# Replacements in a minibinder against a nuclear transport factor 2 family protein

The target, a bacterial nuclear transport factor 2 family protein: MSMNLPESIANYLRSKSADAPSDSSASFTPDAVVIDKGEDAQYEGRDAIRQWMTGQVAGYSVKTEVTGVVEQGEETVVTALVSGDFPGSPAEFQYRFTLRDSLIFRLVIEFVAFR

The starting binder, 89 residues long: SIDAEVKAVLADPDNVPPERFADVALRAKAAIPLVDARIAELDAEVKRLKAEGAPQEEMNRVFLELKYNMGFSRRLKLLYSHYLERINA

In silico complex, binder last:
């Protein structure tokens, strides 16, 4: 499914799966930024990103299914259907990744549609 | 707004005076049940709209408010958790 994704991006997306939730903060640069437009918030650095990732899946069974991948300049844009037992499931999101040294330097998350 | 204050504390916690930190954290704690109740309302609303075949734009609008409040609740809880760690250190 994700056969053309850089390993850091693939690892991050796998870490969100209910089958094997794990800490993927090492896939980010030490100074990375995550911007979650739906939450109107951003998280800077590995510690903040780790806390954000833990909170996203805490107490839920979450499944992330990639439905599209597009390269746009220096960005890798992934569209995914996120489903599970959390409020608002299922919903489609777009993830825009910028890499530095093969690690995620910037991630922007935007809501696409409720499904 | 309390969320703006919470975001500011979370962004730079070591530069926040202890009494300010405590004030924001305790107000955050008090807000949690209200925000969580709103999340439940919005989740029920988007599910009802889907069952009724409502237009996609209407469902998306409700979802956006739901998504914001889910993040808001998480930030409130995180700040209060940090406060508890500080007073237990």
């Amino acid at each position: 499914m994700s056969m053309n994704l850089p390993e850091s991006i693939a690892n991050y997306l796998r870490s969100k799966s209910a089958d094997a939730p794990s800490d993927s903060s090492a896939s980010f640069t030490p100074d990375a930024v995550v911007i979650d437009k739906g939450e109107d918030a951003q998280y800077e650095g590995r510690d903040a990103i780790r806390q954000w990732m833990t909170g996203q899946v805490a107490g839920y069974s979450v499944k992330t299914e990639v439905t599209g991948v597009v390269e746009q300049g220096e960005e890798t844009v992934v569209t995914a259907l996120v489903s599970g037992d959390f409020p608002g499931s299922p919903a489609e999101f777009q993830y825009r990744f910028t890499l530095r040294d093969s690690l995620i330097f910037r991630l922007v998350i935007e809501f696409v549609a409720f499904r | 707004s309390i969320d703006a204050e919470v975001k500011a504390v979370l962004a730079d916690p070591d530069n926040v005076p202890p009494e300010r930190f405590a004030d924001v954290a305790l107000r955050a704690k008090a807000a949690i049940p209200l925000v969580d109740a709103r999340i439940a309302e919005l989740d029920a609303e988007v599910k009802r709209l889907k069952a009724e075949g409502a237009p996609q734009e209407e469902m998306n609008r409700v979802f956006l408010e739901l998504k914001y409040n889910m993040g808001f609740s998480r930030r409130l809880k995180l700040l209060y958790s940090h406060y508890l760690e500080r007073i237990n250190a």

The site has an acidic patch, formed by target D36, E39 and D40, and a nonpolar surface that includes target F86, P87, F93, F111 and F114. In the starting design, binder helix 3 spans both, helix 2 meets the nonpolar side, and helix 1 reaches target D40. All structures and outcomes here are computed predictions, with no experimental measurement behind them.

## K7V

Predicted binding affinity following K7V turns out lower. In helix 1, binder K7 forms a salt bridge with target D40 and a hydrogen bond to its backbone. Valine makes no lasting contact, and binder R75 also loses its salt bridge to target E39. A short, uncharged side chain probably cannot engage the acidic patch from here.

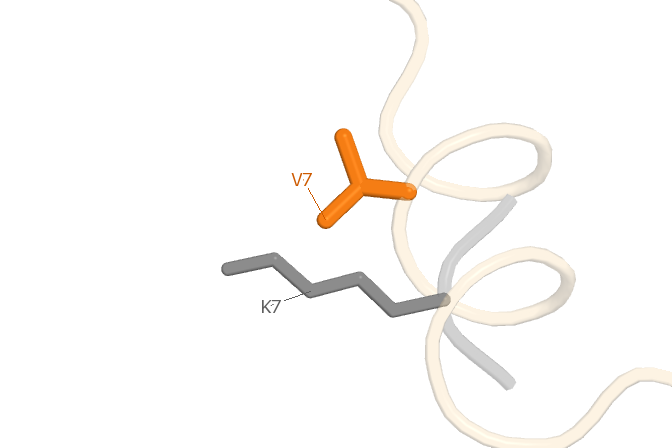
K7V, with the old binder laid onto the new pose, shows the old side chain in gray and the new in orange; target residues, otherwise blue, are too distant to draw. The close-ups each come from a single predicted structure, whose polar contacts are dashed; the text goes by what most predictions agree on, which may be fewer bonds.

## L64F

Where L64F is made, the binder's modelled affinity slips. Binder L64, in helix 3, rests against target F111, whereas phenylalanine meets target G38 instead, and binder K7 lets go of target D40. The larger ring may fit this space less well.

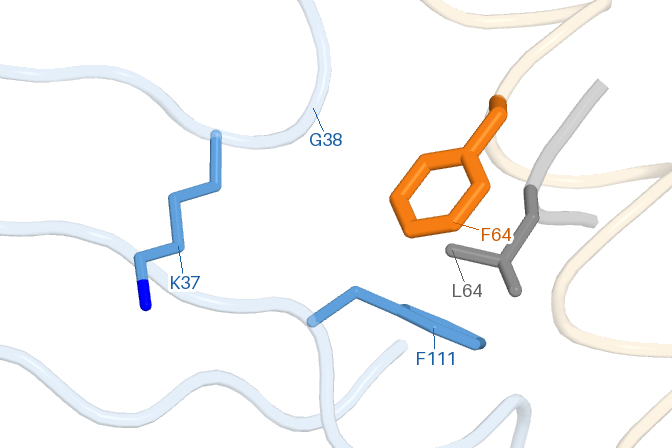
L64F is shown with target K37, G38 and F111.

## Q56W

Relative to the current lead, still the starting design, Q56W gives a roughly equivalent predicted binder. Binder Q56, in helix 3, hydrogen-bonds to the backbone of target F114. Tryptophan bonds to the backbone of target F111 and lies against F111 and V112. However, the pose shifts and binder K7 loses target D40, so gains and losses may cancel. The replacement is not kept.

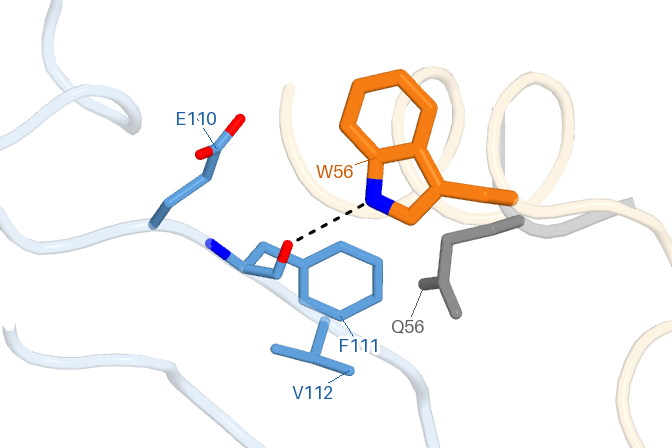
Q56W is shown with target E110, F111 and V112, the old binder laid onto the new pose.

## K50I

Computed affinity following K50I turns out far lower. From helix 2, binder K50 touches target F114 and R115 and hydrogen-bonds to the R115 backbone. Isoleucine only grazes target P87 and G88, and binder V46 loses target F114. Lysine's reach and polar tip seem to help hold the target's C-terminal end in this pose.

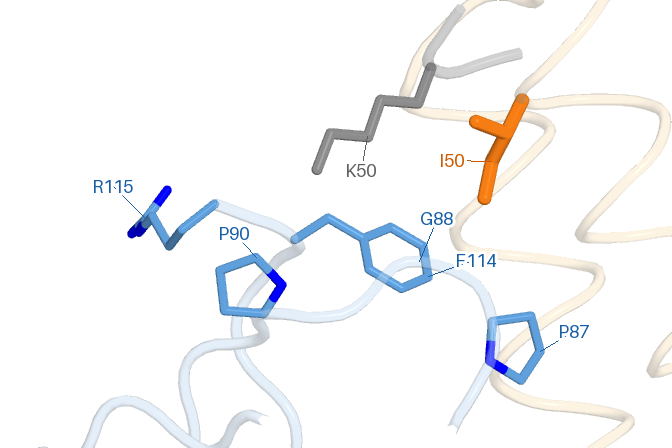
K50I is shown with target P87, G88, P90, F114 and R115.

## K7M

Where K7M is made, predicted affinity drops sharply. Methionine keeps none of lysine's bonds to target D40, and binder R75 loses its salt bridge and backbone hydrogen bond to target E39. Since both valine and the longer methionine do worse, lysine's charged tip probably matters more than length alone.

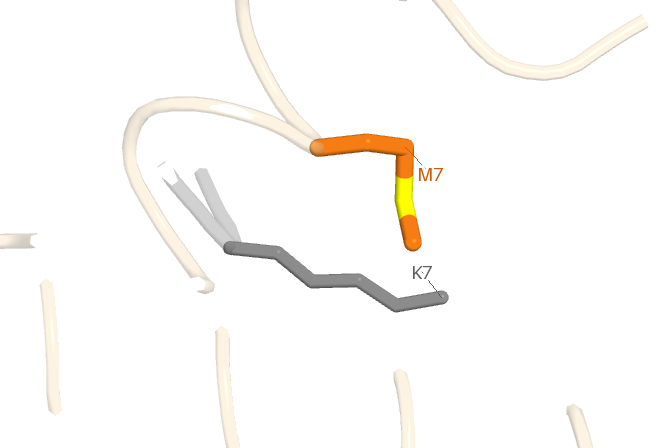
K7M is shown with the old binder laid onto the new pose and no target residue near enough to draw.

## M59R and N60E

Relative to the starting design, M59R with N60E makes a better predicted binder. In helix 3, R59 touches target F114 as methionine does. Binder E60 keeps asparagine's contact with target F111 and its bond to the F114 backbone, and adds packing against A113 and F114. Helix 2 contacts also change, with binder D43 now bonding to target Y60. Glutamate's length may help, but this mutant cannot separate the replacements. Both enter the current lead.

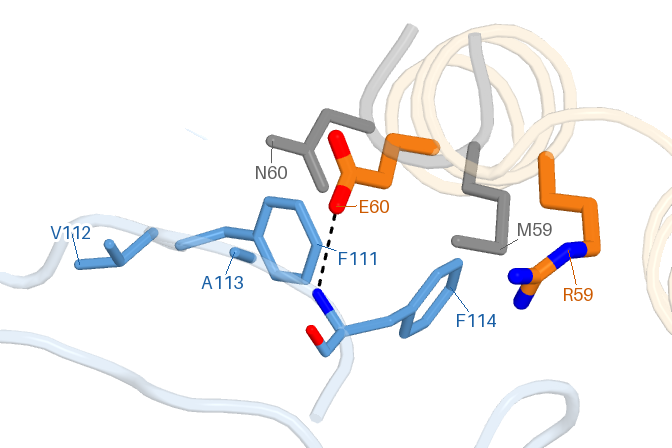
M59R and N60E are shown with target F111, V112, A113 and F114.

## L78T

Modelled affinity following L78T turns out higher. Binder L78, late in helix 3, only brushes target Q51, and threonine has no steady contact, so the contacts do not explain the gain. T78 is carried forward.

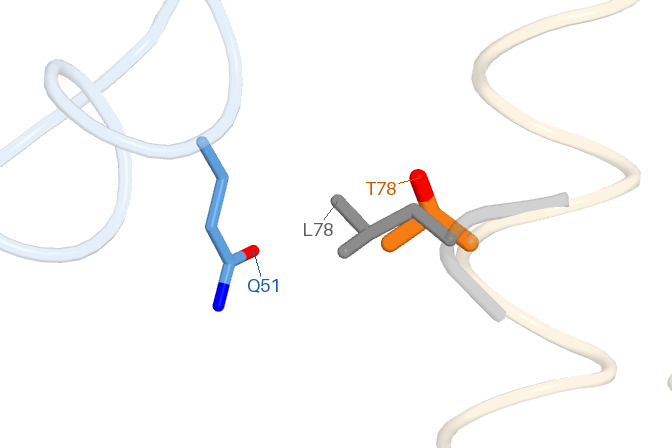
L78T is shown with target Q51.

## S73W and R75T

Where S73W and R75T are made together, expected affinity slips. In helix 3, tryptophan settles against target V57, which serine hardly reaches, while threonine gives up arginine's hydrogen bonds to the backbone of target E39 and D40. Binder R74 also loses its bond to target Y43. The polar losses may outweigh the gains, though neither replacement is tested alone.

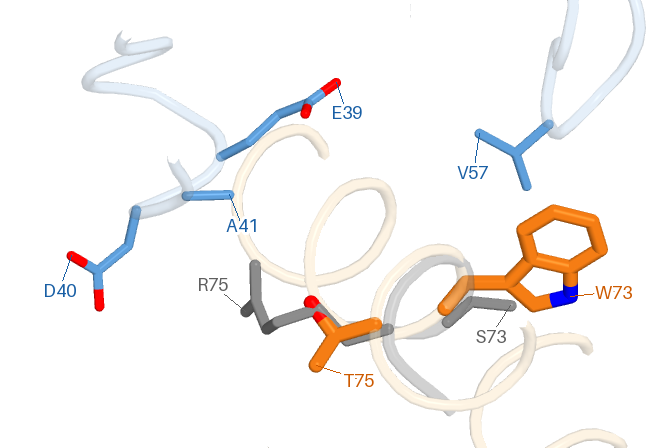
S73W and R75T are shown with target E39, D40, A41 and V57.

## K47H and E60D

Relative to the current lead, K47H with E60D makes a far poorer predicted binder. In the lead, K47 of helix 2 touches target P87, and E60 lies along target F111, A113 and F114. The mutant cannot be placed reliably on the target, so there are no new contacts to interpret.

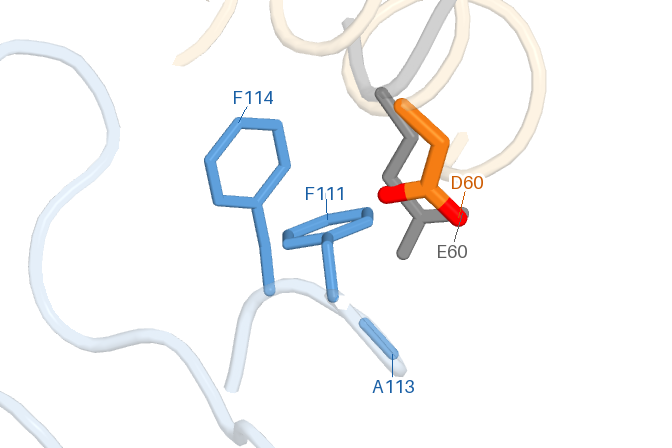
E60D is shown with target F111, A113 and F114.

## K67N

Predicted affinity following K67N turns out far lower. In the current lead, K67 of helix 3 touches only target G38, and asparagine does the same. Elsewhere, binder R74 loses target Y43 and binder K50 loses a bond to the target S89 backbone, while other contacts form. The local contacts do not explain so large a fall.

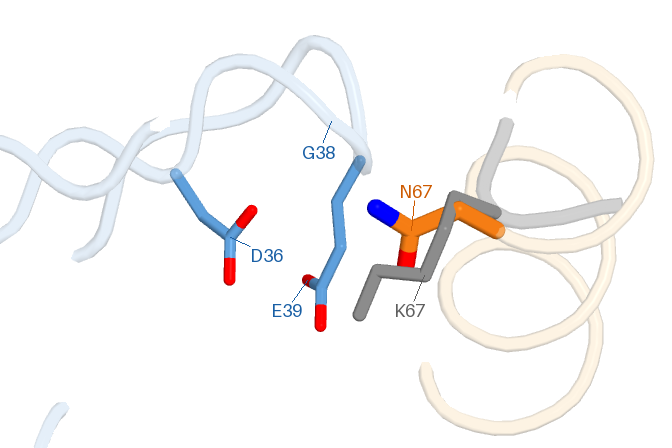
K67N is shown with target D36, G38 and E39.

## K67Y

Where K67Y is made, computed affinity climbs. Tyrosine keeps the contact with target G38, adds packing against D36, E39 and F93, and hydrogen-bonds to D36. Binder K7 also regains its bond to the target D40 backbone. A ring tipped with a hydroxyl plausibly suits this border between nonpolar and acidic surfaces, which flexible lysine and short asparagine fill less well. Y67 joins the current lead.

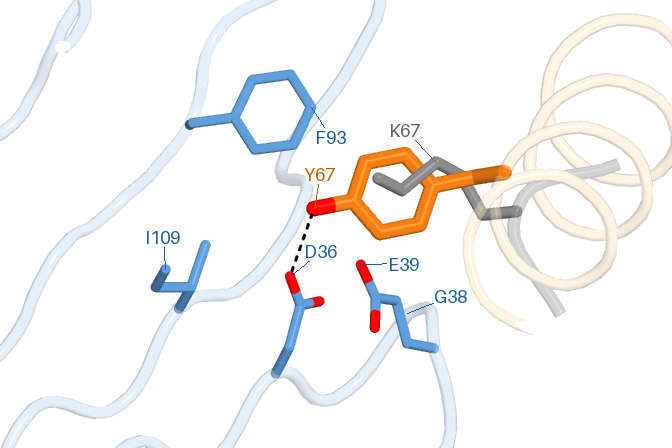
K67Y is shown with target D36, G38, E39, F93 and I109.

## F63L and L64F

Relative to the current lead, F63L with L64F makes a far poorer predicted binder. Binder F63, in helix 3, sits among target F86, F111 and F114. Leucine keeps F114 but trades the other rings for target P87 and G88. Binder position 64 still meets target F111, while helix 2 loses contacts with target Y60 and P87. Disrupted aromatic packing is a plausible cause, but L64F is already unfavorable alone in the starting design, so F63L cannot take all the blame.

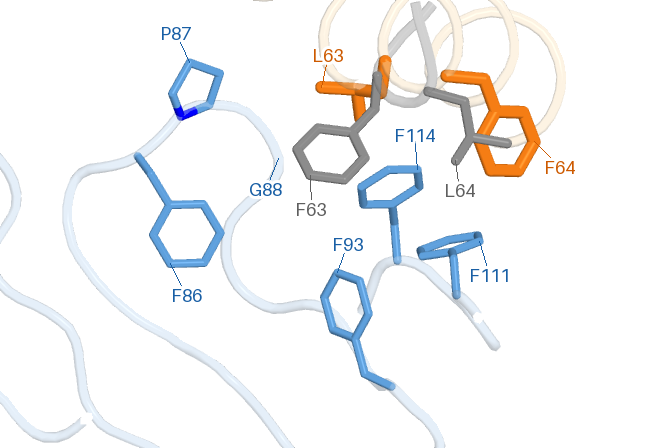
F63L and L64F are shown with target F86, P87, G88, F93, F111 and F114.

## L66F and T78S

Modelled affinity following L66F and T78S turns out essentially unchanged. In helix 3, phenylalanine keeps leucine's contact with target P87 and adds target Y60. Serine hydrogen-bonds to target Q51, against which threonine rests in the current lead. Added contacts need not bring a gain, and neither replacement is kept.

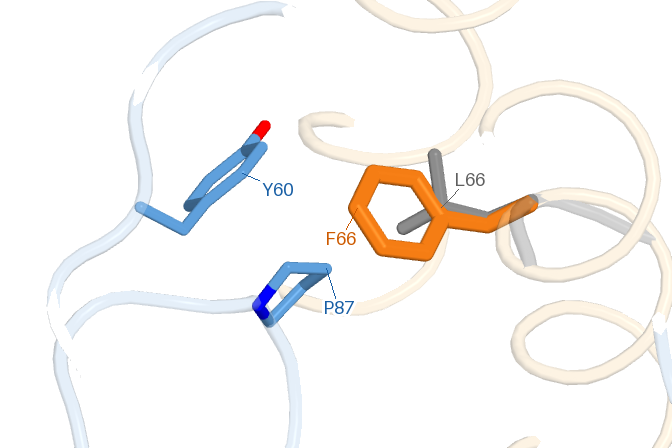
L66F is shown with target Y60 and P87.

## E60D

Where E60D is made alone, predicted affinity slips. Aspartate retains target F111 and the bond to the F114 backbone but loses the packing against A113 and F114. Binder helix 2 trades contacts with target Y60 and P87 for contacts with F114. Because the charge is conserved, the shorter side chain is the likely cause.

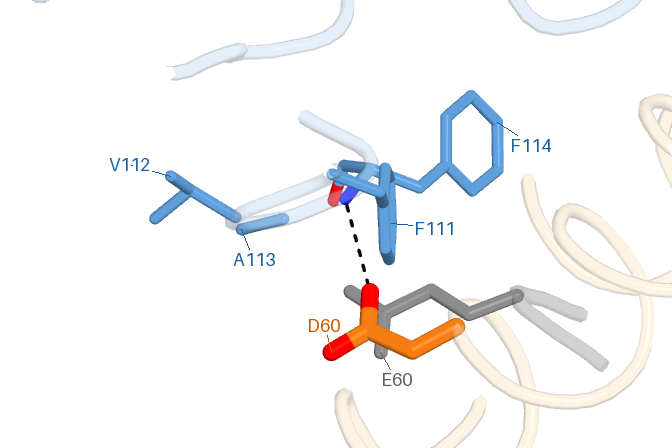
E60D is shown with target F111, V112, A113 and F114.

## R74H

Relative to the current lead, R74H gives an about equivalent predicted binder. Binder R74, in helix 3, forms a salt bridge with target E39, bonds to Y43, and touches target W52, G55 and Q56. Histidine instead bonds to target T54 and the backbone of Q51 and G55, lying against T54 and G55. One polar network apparently substitutes for the other. The lead keeps R74.

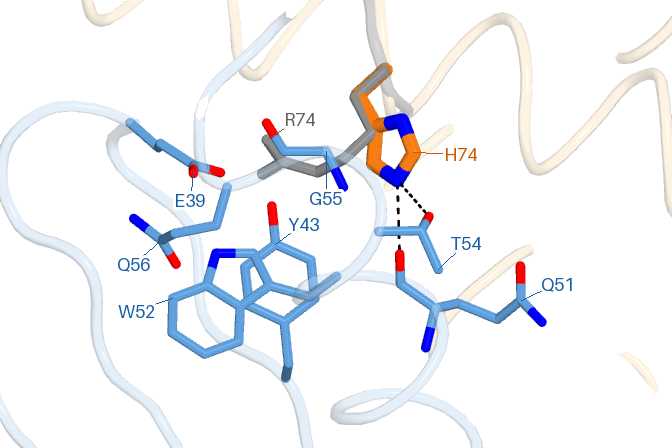
R74H is shown with target E39, Y43, Q51, W52, T54, G55 and Q56.

## E60N

Computed affinity following E60N turns out far lower. Like aspartate, asparagine keeps target F111 and the F114 backbone bond but loses packing against A113 and F114, and binder helix 2 again loses contacts with target Y60 and P87. The larger fall suggests that charge matters alongside length, although no salt bridge at binder position 60 accounts for it. With R59 still present, this reversal isolates a contribution from E60.

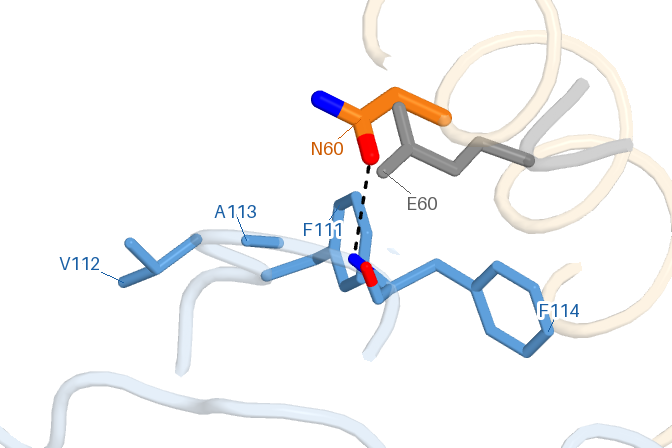
E60N is shown with target F111, V112, A113 and F114.

## The design with M59R, N60E, K67Y and L78T

The best design overall carries these four replacements: SIDAEVKAVLADPDNVPPERFADVALRAKAAIPLVDARIAELDAEVKRLKAEGAPQEERERVFLELYYNMGFSRRLKTLYSHYLERINA

It is predicted to bind far better than the starting design, and its interface is modelled with confidence.

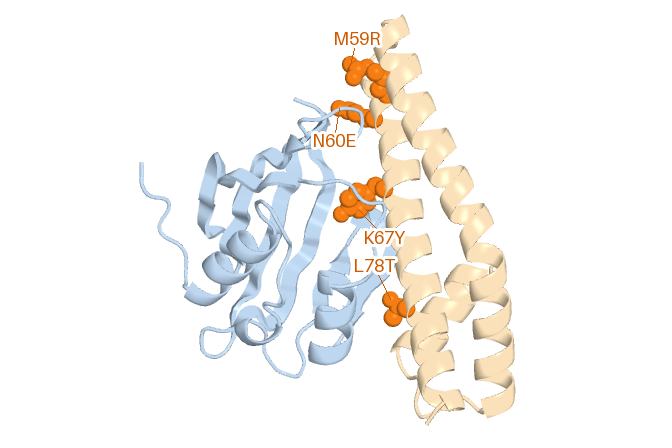
The whole final complex has the target in pale blue, the binder in pale orange, and side chains that differ from the start as orange spheres.

## What this target wants from a binder

The predictions favor an interface carried mainly by binder helix 3. Glutamate at position 60 reaches along target F111, A113 and F114. Aromatic F63 paired with the smaller L64 fits the target's phenylalanines, and tyrosine at 67 links target F93 to D36. From helix 2, binder D43, V46 and K47 gather around target P87.

At the acidic patch, the predictions favor long, positive side chains: lysine at binder position 7 and, less certainly, arginine at 75. Binder position 78 does better with threonine than leucine, for unclear reasons. Histidine at 74, tryptophan at 56, and L66F with T78S are tolerated without predicted gain.

The binder replacements to avoid are nonpolar residues at 7, isoleucine at 50, shorter side chains at 60, phenylalanine at 64 with or without F63L, asparagine at 67, and S73W combined with R75T.